Designing a minibinder against YceD

The target is the large ribosomal RNA subunit accumulation protein YceD, from Gammaproteobacteria.

Target sequence: MYNRALMSLALPSRLDPWRAVDNRSVFVGRLPLSDLSRLRGSLLDAAGDVRFRLAFSRDEARRAVLCCEVAATLRLCCQRCLGALDHEVNSSTLLALVSGIDEERRLPECYDPLPVGDEPIRPGDLIEDELLLGLPQIPMHERVVCARQIPDVNLARARSGGANPFAVLAELERGR

Starting binder sequence: DLYKEIFIRYIKNLENQGKQLMELRRKKKFKKVIKKILKNFEEIEKIEEFKEIYKEMKDIKSFVKKLKKLL

All structures and effects on binding here are computed predictions, not measurements.

The first trial makes R9K in the binder's first helix, where the arginine hydrogen-bonds to the backbone of target Q79 and rests against L82. Does this weaken or strengthen the predicted association? It weakens it. Lysine keeps the charge and the L82 contact but loses the hydrogen bond, suggesting that arginine's longer, branched end reaches the backbone better. The starting design remains the baseline.

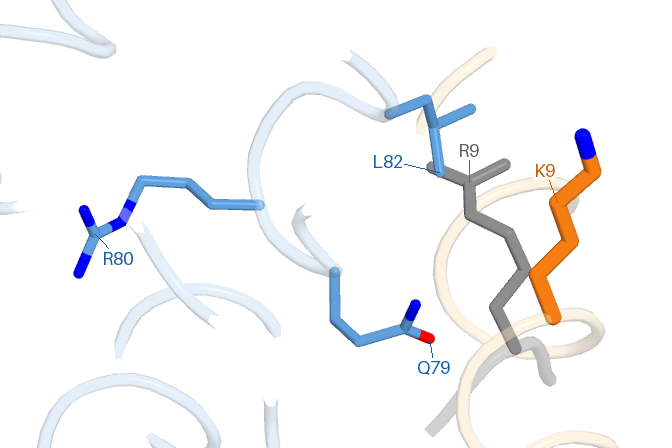
R9K beside target Q79, R80 and L82, with the old side chain gray, the new one orange and target residues blue. Here and below, any dashes link polar atoms that lie close in one sampled model; a bond that most other predictions lack is treated as absent in the text.

Binder Q17 hydrogen-bonds to the backbone of target L135 and touches Q137, while binder L21 lies against target L133. How does Q17D+L21Q alter the interaction? It is predicted to be greatly diminished, and the binder can no longer be placed reliably. Aspartate cannot donate glutamine's hydrogen bond, and a polar residue at 21 is a poor partner for leucine; either could be responsible.

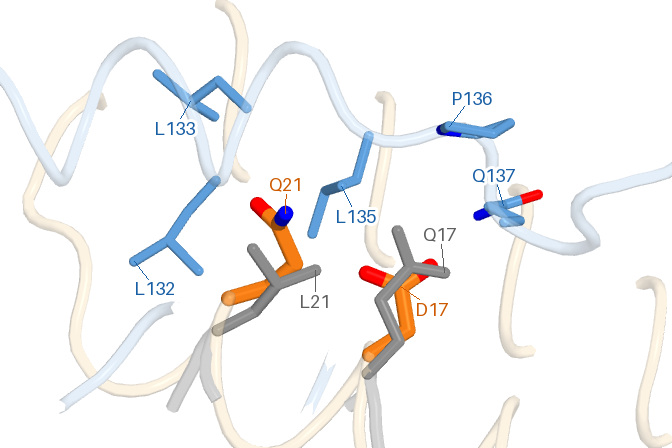
Q17D+L21Q with target L132, L133, L135 and Q137.

In the loop after the first helix, binder L24 touches target D129 and L133, and binder R25 has no steady partner. Is it true that L24V+R25K and the baseline bind about equally? False: the variant is predicted to bind far better, and it becomes the baseline. V24 keeps the same partners and K25 only grazes the target, but binder K27, K28 and K29 gain contacts with target D112 and P113. The pair may help the adjoining helix settle against this strand, though neither mutation can be credited alone.

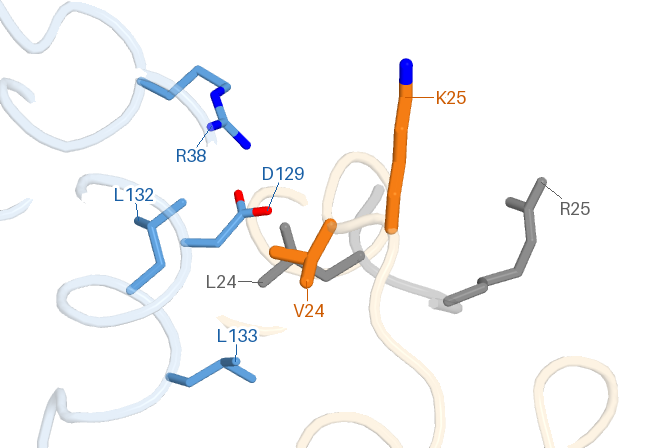
L24V+R25K with target R38, D129, L132 and L133.

Next comes Y3S+R26V+I47W. Binder Y3 touches target L155, P165 and F166; binder R26 lies on target L95 and L133 and forms salt bridges with D112 and E130; binder I47 touches target V168. Would discarding this variant mean missing a better binder? No, predicted binding falls sharply. S3 keeps only P165, V26 touches L95 and D112 without salt bridges, and W47 still meets V168. Lost aromatic surface and lost charge pairing are both plausible causes.

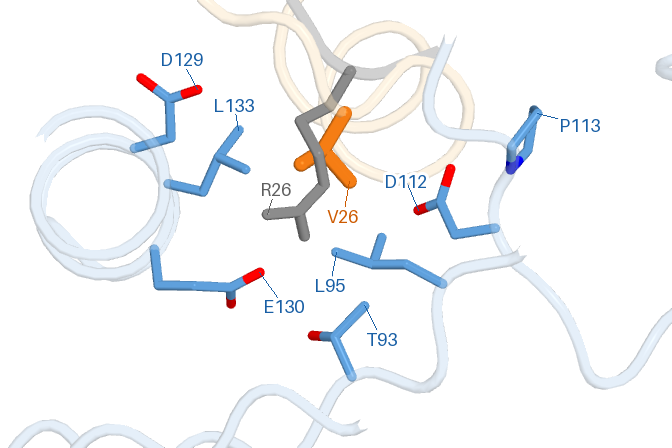
R26V with target L95, D112, E130 and L133.

Q17F+R26W+I37S replaces the glutamine bonded to target L135, the arginine paired with target D112 and E130, and an isoleucine that grazes target Q137. Is it an upgrade or a downgrade for predicted binding? A large downgrade. F17 lies along target L135 to Q137 without the hydrogen bond, W26 bonds to target D129, and S37 stays marginal. The new rings apparently cannot repay the polar contacts they displace.

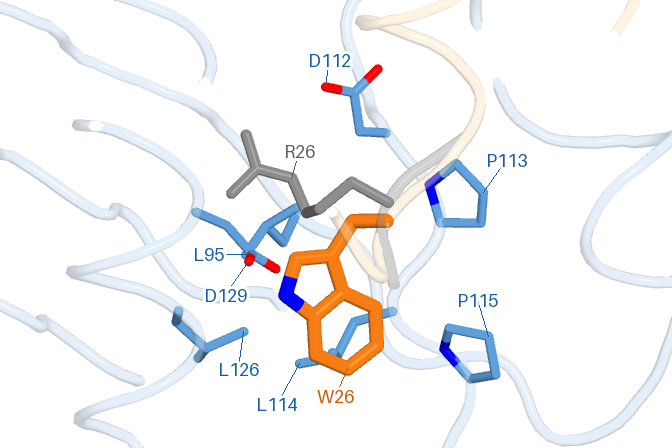
R26W with target L95, D112, L126 and D129.

Binder I37 and E43, in the second helix, only brush target Q137 and L172, respectively. Does I37E+E43Q weaken or strengthen the modelled association? It weakens it greatly, leaving no dependable bound arrangement. Such light contacts do not explain so large an effect.

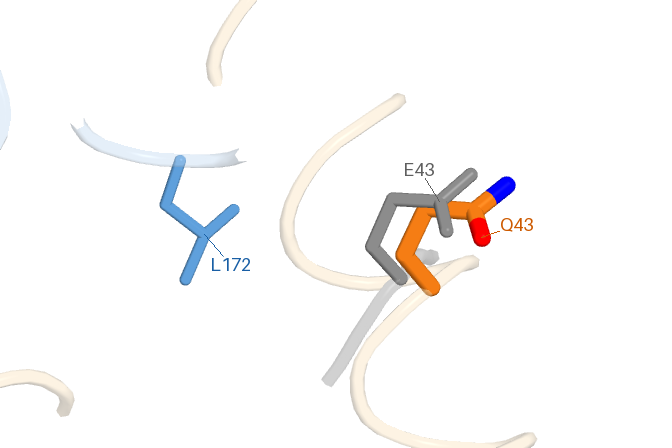
E43Q near target L172, with the variant laid onto the earlier design's pose.

Binder N13 touches target Q79 and bonds to the backbone of Q137, while binder K28 and K29 form salt bridges with target E109 and E130, respectively. What does N13Y+K28N+K29N do to the interaction? It is predicted to diminish it severely. Y13 bonds to the backbone of target P136 instead, and the asparagines stay in contact but cannot form salt bridges. Losing positive charge beside an acidic surface probably hurts, though the bulk at 13 may contribute.

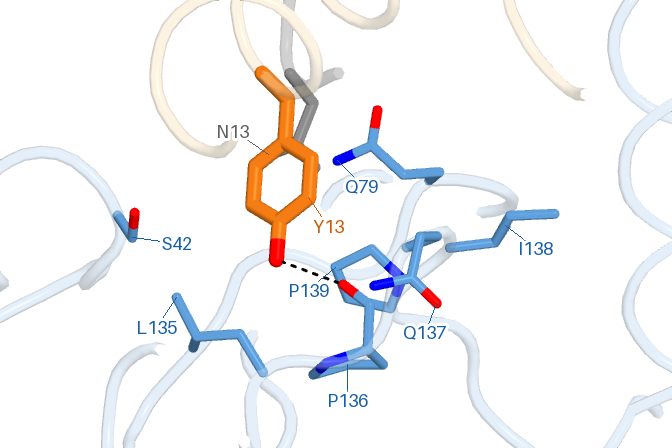
N13Y with target Q79, P136, Q137 and P139.

Binder Y10 nestles among target Q79, I138, M140, L169 and L172, the last of which binder E43 just reaches. True or false: Y10V+E43I binds about as well as the baseline? True, as predicted, and the baseline stays. V10 retains only I138, while I43 settles against L172. The new hydrophobic contact may offset the loss, or the tyrosine may matter less than its many neighbours suggest.

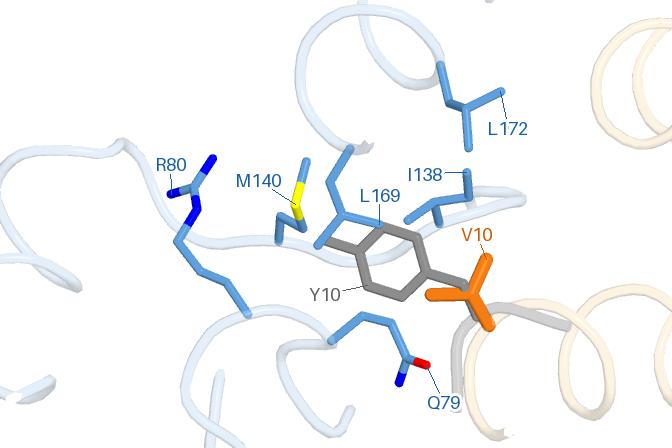
Y10V with target Q79, I138, M140, L169 and L172.

Binder L21 touches target L132 and L133, binder K27 meets target P113 and pairs with E104, and binder N40 skims target Q137 and L172. Is L21I+K27R+N40E a step up or down? A long step down in predicted binding. R27 switches to target D112 and E130, I21 keeps only L133, and E40 has no stable partner. The binder shifts and its R9 loses its bonds to the target backbone, so the new salt bridges may come at the expense of the overall fit.

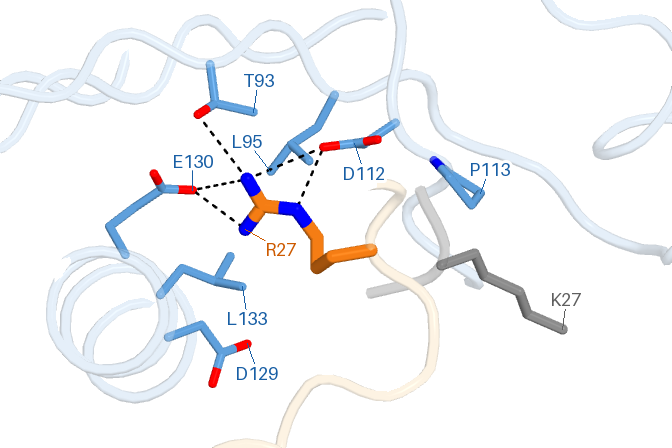
K27R with target T93, D112, E130 and L133.

R26E+V33L+E49D changes the arginine bridging target D112 and E130, a valine against target L133, and a glutamate that scarcely reaches target A163. Is the predicted association weaker or stronger? Far weaker, with no trustworthy placement of the binder. Repulsion between binder E26 and the target's acidic residues is a likely cause, although the other mutations cannot be cleared.

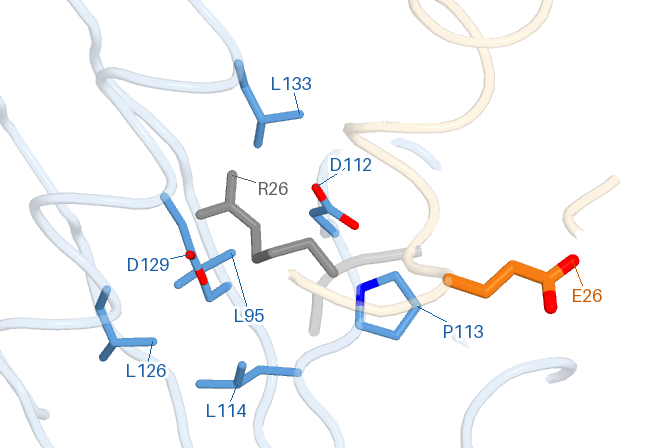
R26E near target L95, D112 and D129, with the variant laid onto the earlier design's pose.

R26M changes only that arginine, which also lies on target L95 and L133. How does it alter the interaction? The predicted interaction is diminished. Methionine fits against target L95, L126 and E130 but makes no salt bridges. This single mutation suggests that a long, greasy side chain does only part of the job and that the positive charge matters.

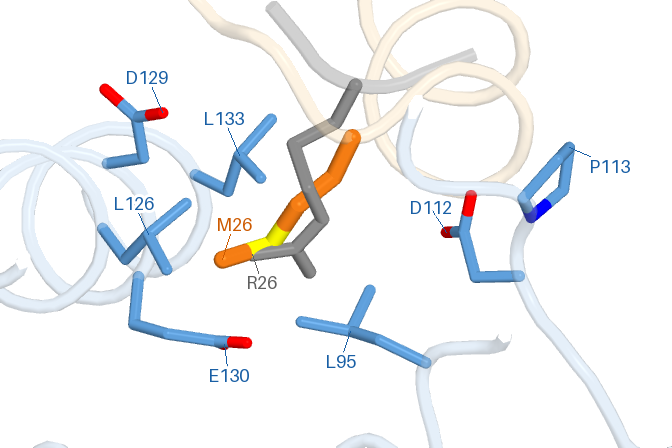
R26M with target L95, D112, L126 and E130.

Binder K28 forms a salt bridge with target E109, bonds to that residue's backbone, and holds target D112 through its own backbone. Would it be true to say that K28E binds about as well as the baseline? No, it is predicted to bind far worse. E28 loses those contacts, touches target P113 and sits near the like charge of E104. This acidic region appears to need a positive partner.

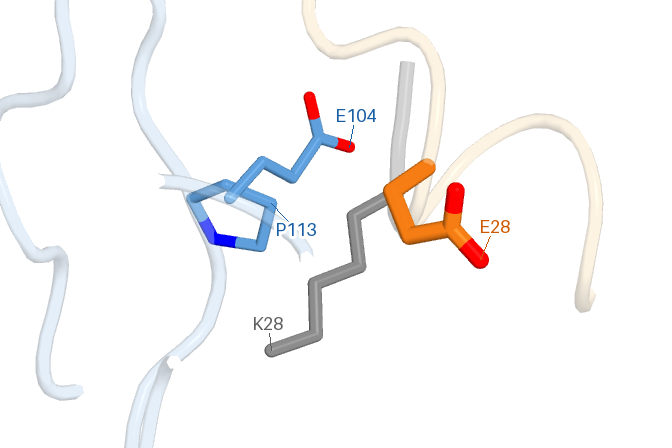
K28E near target E104 and P113, with the old binder laid onto the new pose.

Binder Q20 bonds to target S42 and the backbone of R38, binder L21 touches target L132 and L133, and binder K27 pairs with target E104. Would dropping Q20R+L21M+K27T cost us a better binder? No, predicted binding declines. R20 keeps S42 but loses R38, M21 keeps only L132, and T27 gives up the salt bridge and touches target D112. Binder R26 also loses its bridge to D112, so several losses may add up.

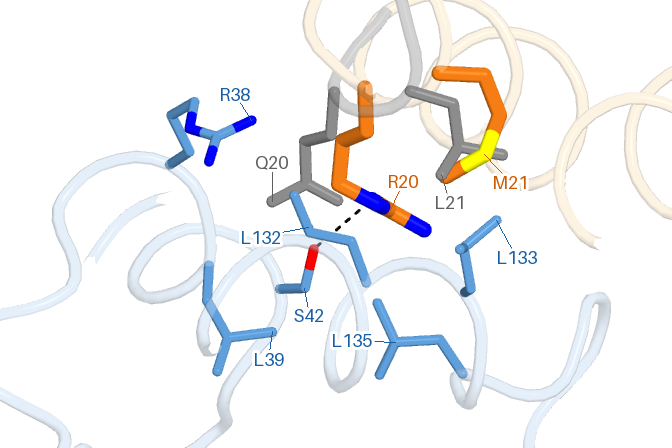
Q20R+L21M with target R38, S42, L132 and L133.

N13S shortens the binder residue that touches target Q79 and bonds to the backbone of Q137. Upgrade or downgrade? A predicted upgrade, and the new baseline. Serine preserves those contacts and adds target I138, while binder I37 and N40 engage target Q137. A smaller side chain that still donates a hydrogen bond probably lets this target loop fit more snugly.

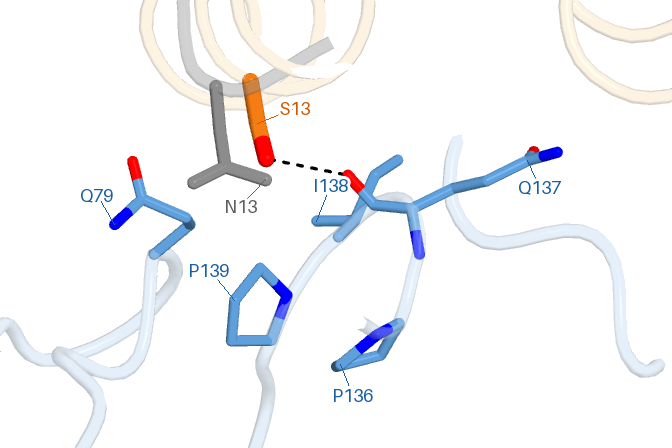
N13S with target Q79, Q137 and I138.

Binder Q20 touches target L132 besides bonding to R38 and S42; binder E23 has no steady contact, and binder F30 only brushes target L133. Does Q20L+E23T+F30R weaken or strengthen the predicted association? It strengthens it, and all three mutations enter the baseline. L20 keeps L132, T23 hydrogen-bonds to R38 through both backbone and side chain, and R30 remains peripheral. Threonine may take over the polar role while leucine suits its hydrophobic neighbour, but their contributions are not separated.

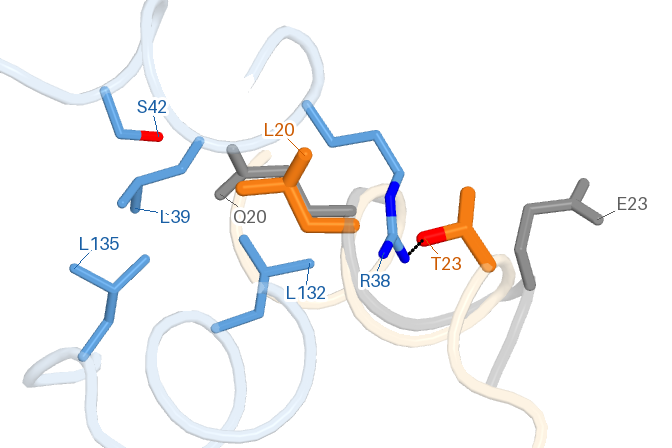
Q20L+E23T with target R38, S42 and L132.

Binder R9 now bonds to the backbones of target Q79 and R80, binder L14 touches target I138, and binder R26 still bridges target D112 and E130. How does R9N+L14S+R26W change the interaction? It is computed to be diminished. N9 keeps only the Q79 bond, and S14 hardly reaches the target. W26 makes broad contact and hydrogen-bonds to E130, but carries no charge. Each position gives something up, so any could contribute.

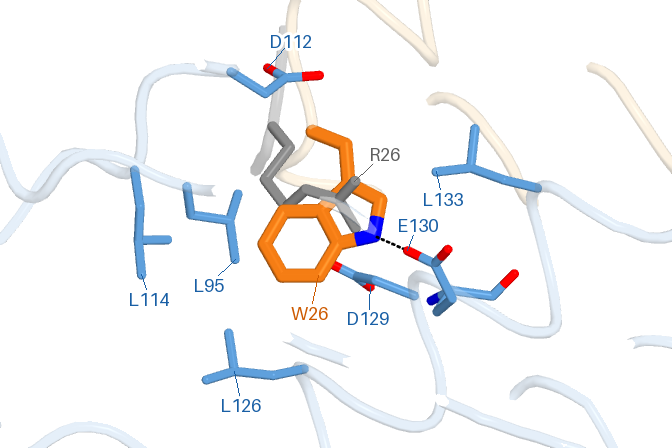
R26W with target L95, L126, D129, E130 and L133.

I6L+R9L+T23Q alters the isoleucine against target F166, the arginine bonded to target Q79 and R80, and the threonine holding target R38. Is this an upgrade or a downgrade? A large predicted downgrade. Both leucines make only glancing contact, and Q23 keeps its backbone bond to R38 but lacks the side-chain bond. Losing R9 fits the earlier trials, though the other changes may deepen the fall.

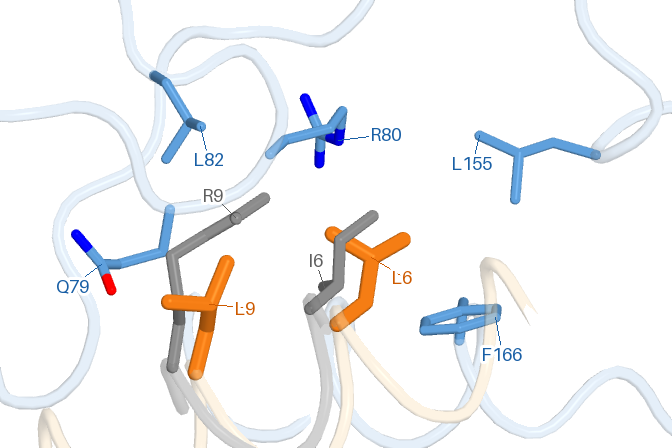
I6L+R9L with target Q79, R80, L82 and F166.

Binder Y3 rests on target V153, P165 and F166, binder R9 holds target Q79, R80 and L82, and binder I37 touches target Q137. True or false: Y3R+R9I+I37A and the baseline bind about equally? False, the variant is predicted to bind worse. R3 moves to target L169, I9 touches Q79 without hydrogen bonds, and A37 nearly loses Q137. The new bond from R3 to the L169 backbone seems too little compensation.

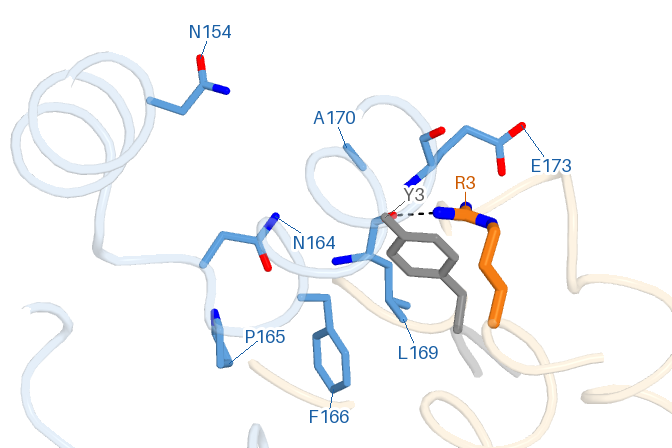
Y3R with target P165, F166 and L169.

The best design overall carries N13S+Q20L+E23T+L24V+R25K+F30R and is predicted to bind far better than the start, with a confidently modelled interface.

Final binder sequence: DLYKEIFIRYIKSLENQGKLLMTVKRKKKRKKVIKKILKNFEEIEKIEEFKEIYKEMKDIKSFVKKLKKLL

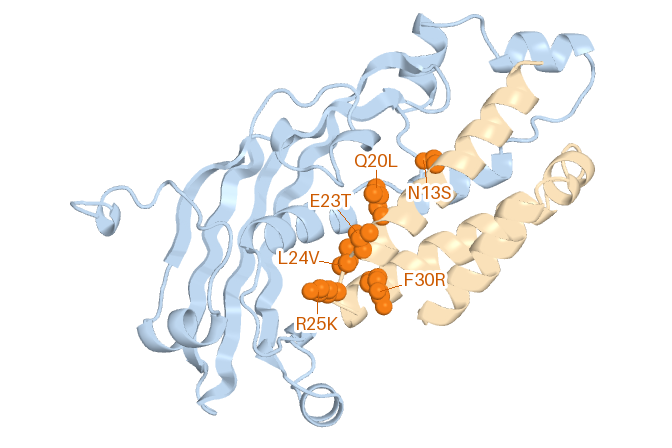
The whole final complex, with the target pale blue, the binder pale orange and side chains that differ from the start as orange spheres.

What, then, does this target want? The predictions favor positive side chains facing its acidic E109, D112 and E130. Single mutations support arginine at binder position 26 and lysine at 28, and binder K29 joins the same patch. Along the first helix, they favor hydrogen-bond donors that reach the target's loop backbones: arginine at 9, a small serine at 13 and, on less direct evidence, glutamine at 17.

The favored design also sets aliphatic residues at binder positions 20, 21 and 24 against target L132 and L133, threonine at 23 against target R38, and binder Y3 and I6 against target F166, although these are tested only in combination. Binder position 10 tolerates valine, at least alongside E43I. The predictions argue against acidic or neutral replacements at 26 and 28, against even a conservative lysine at 9, and against assuming that lightly contacting positions such as 37 and 43 can be changed freely.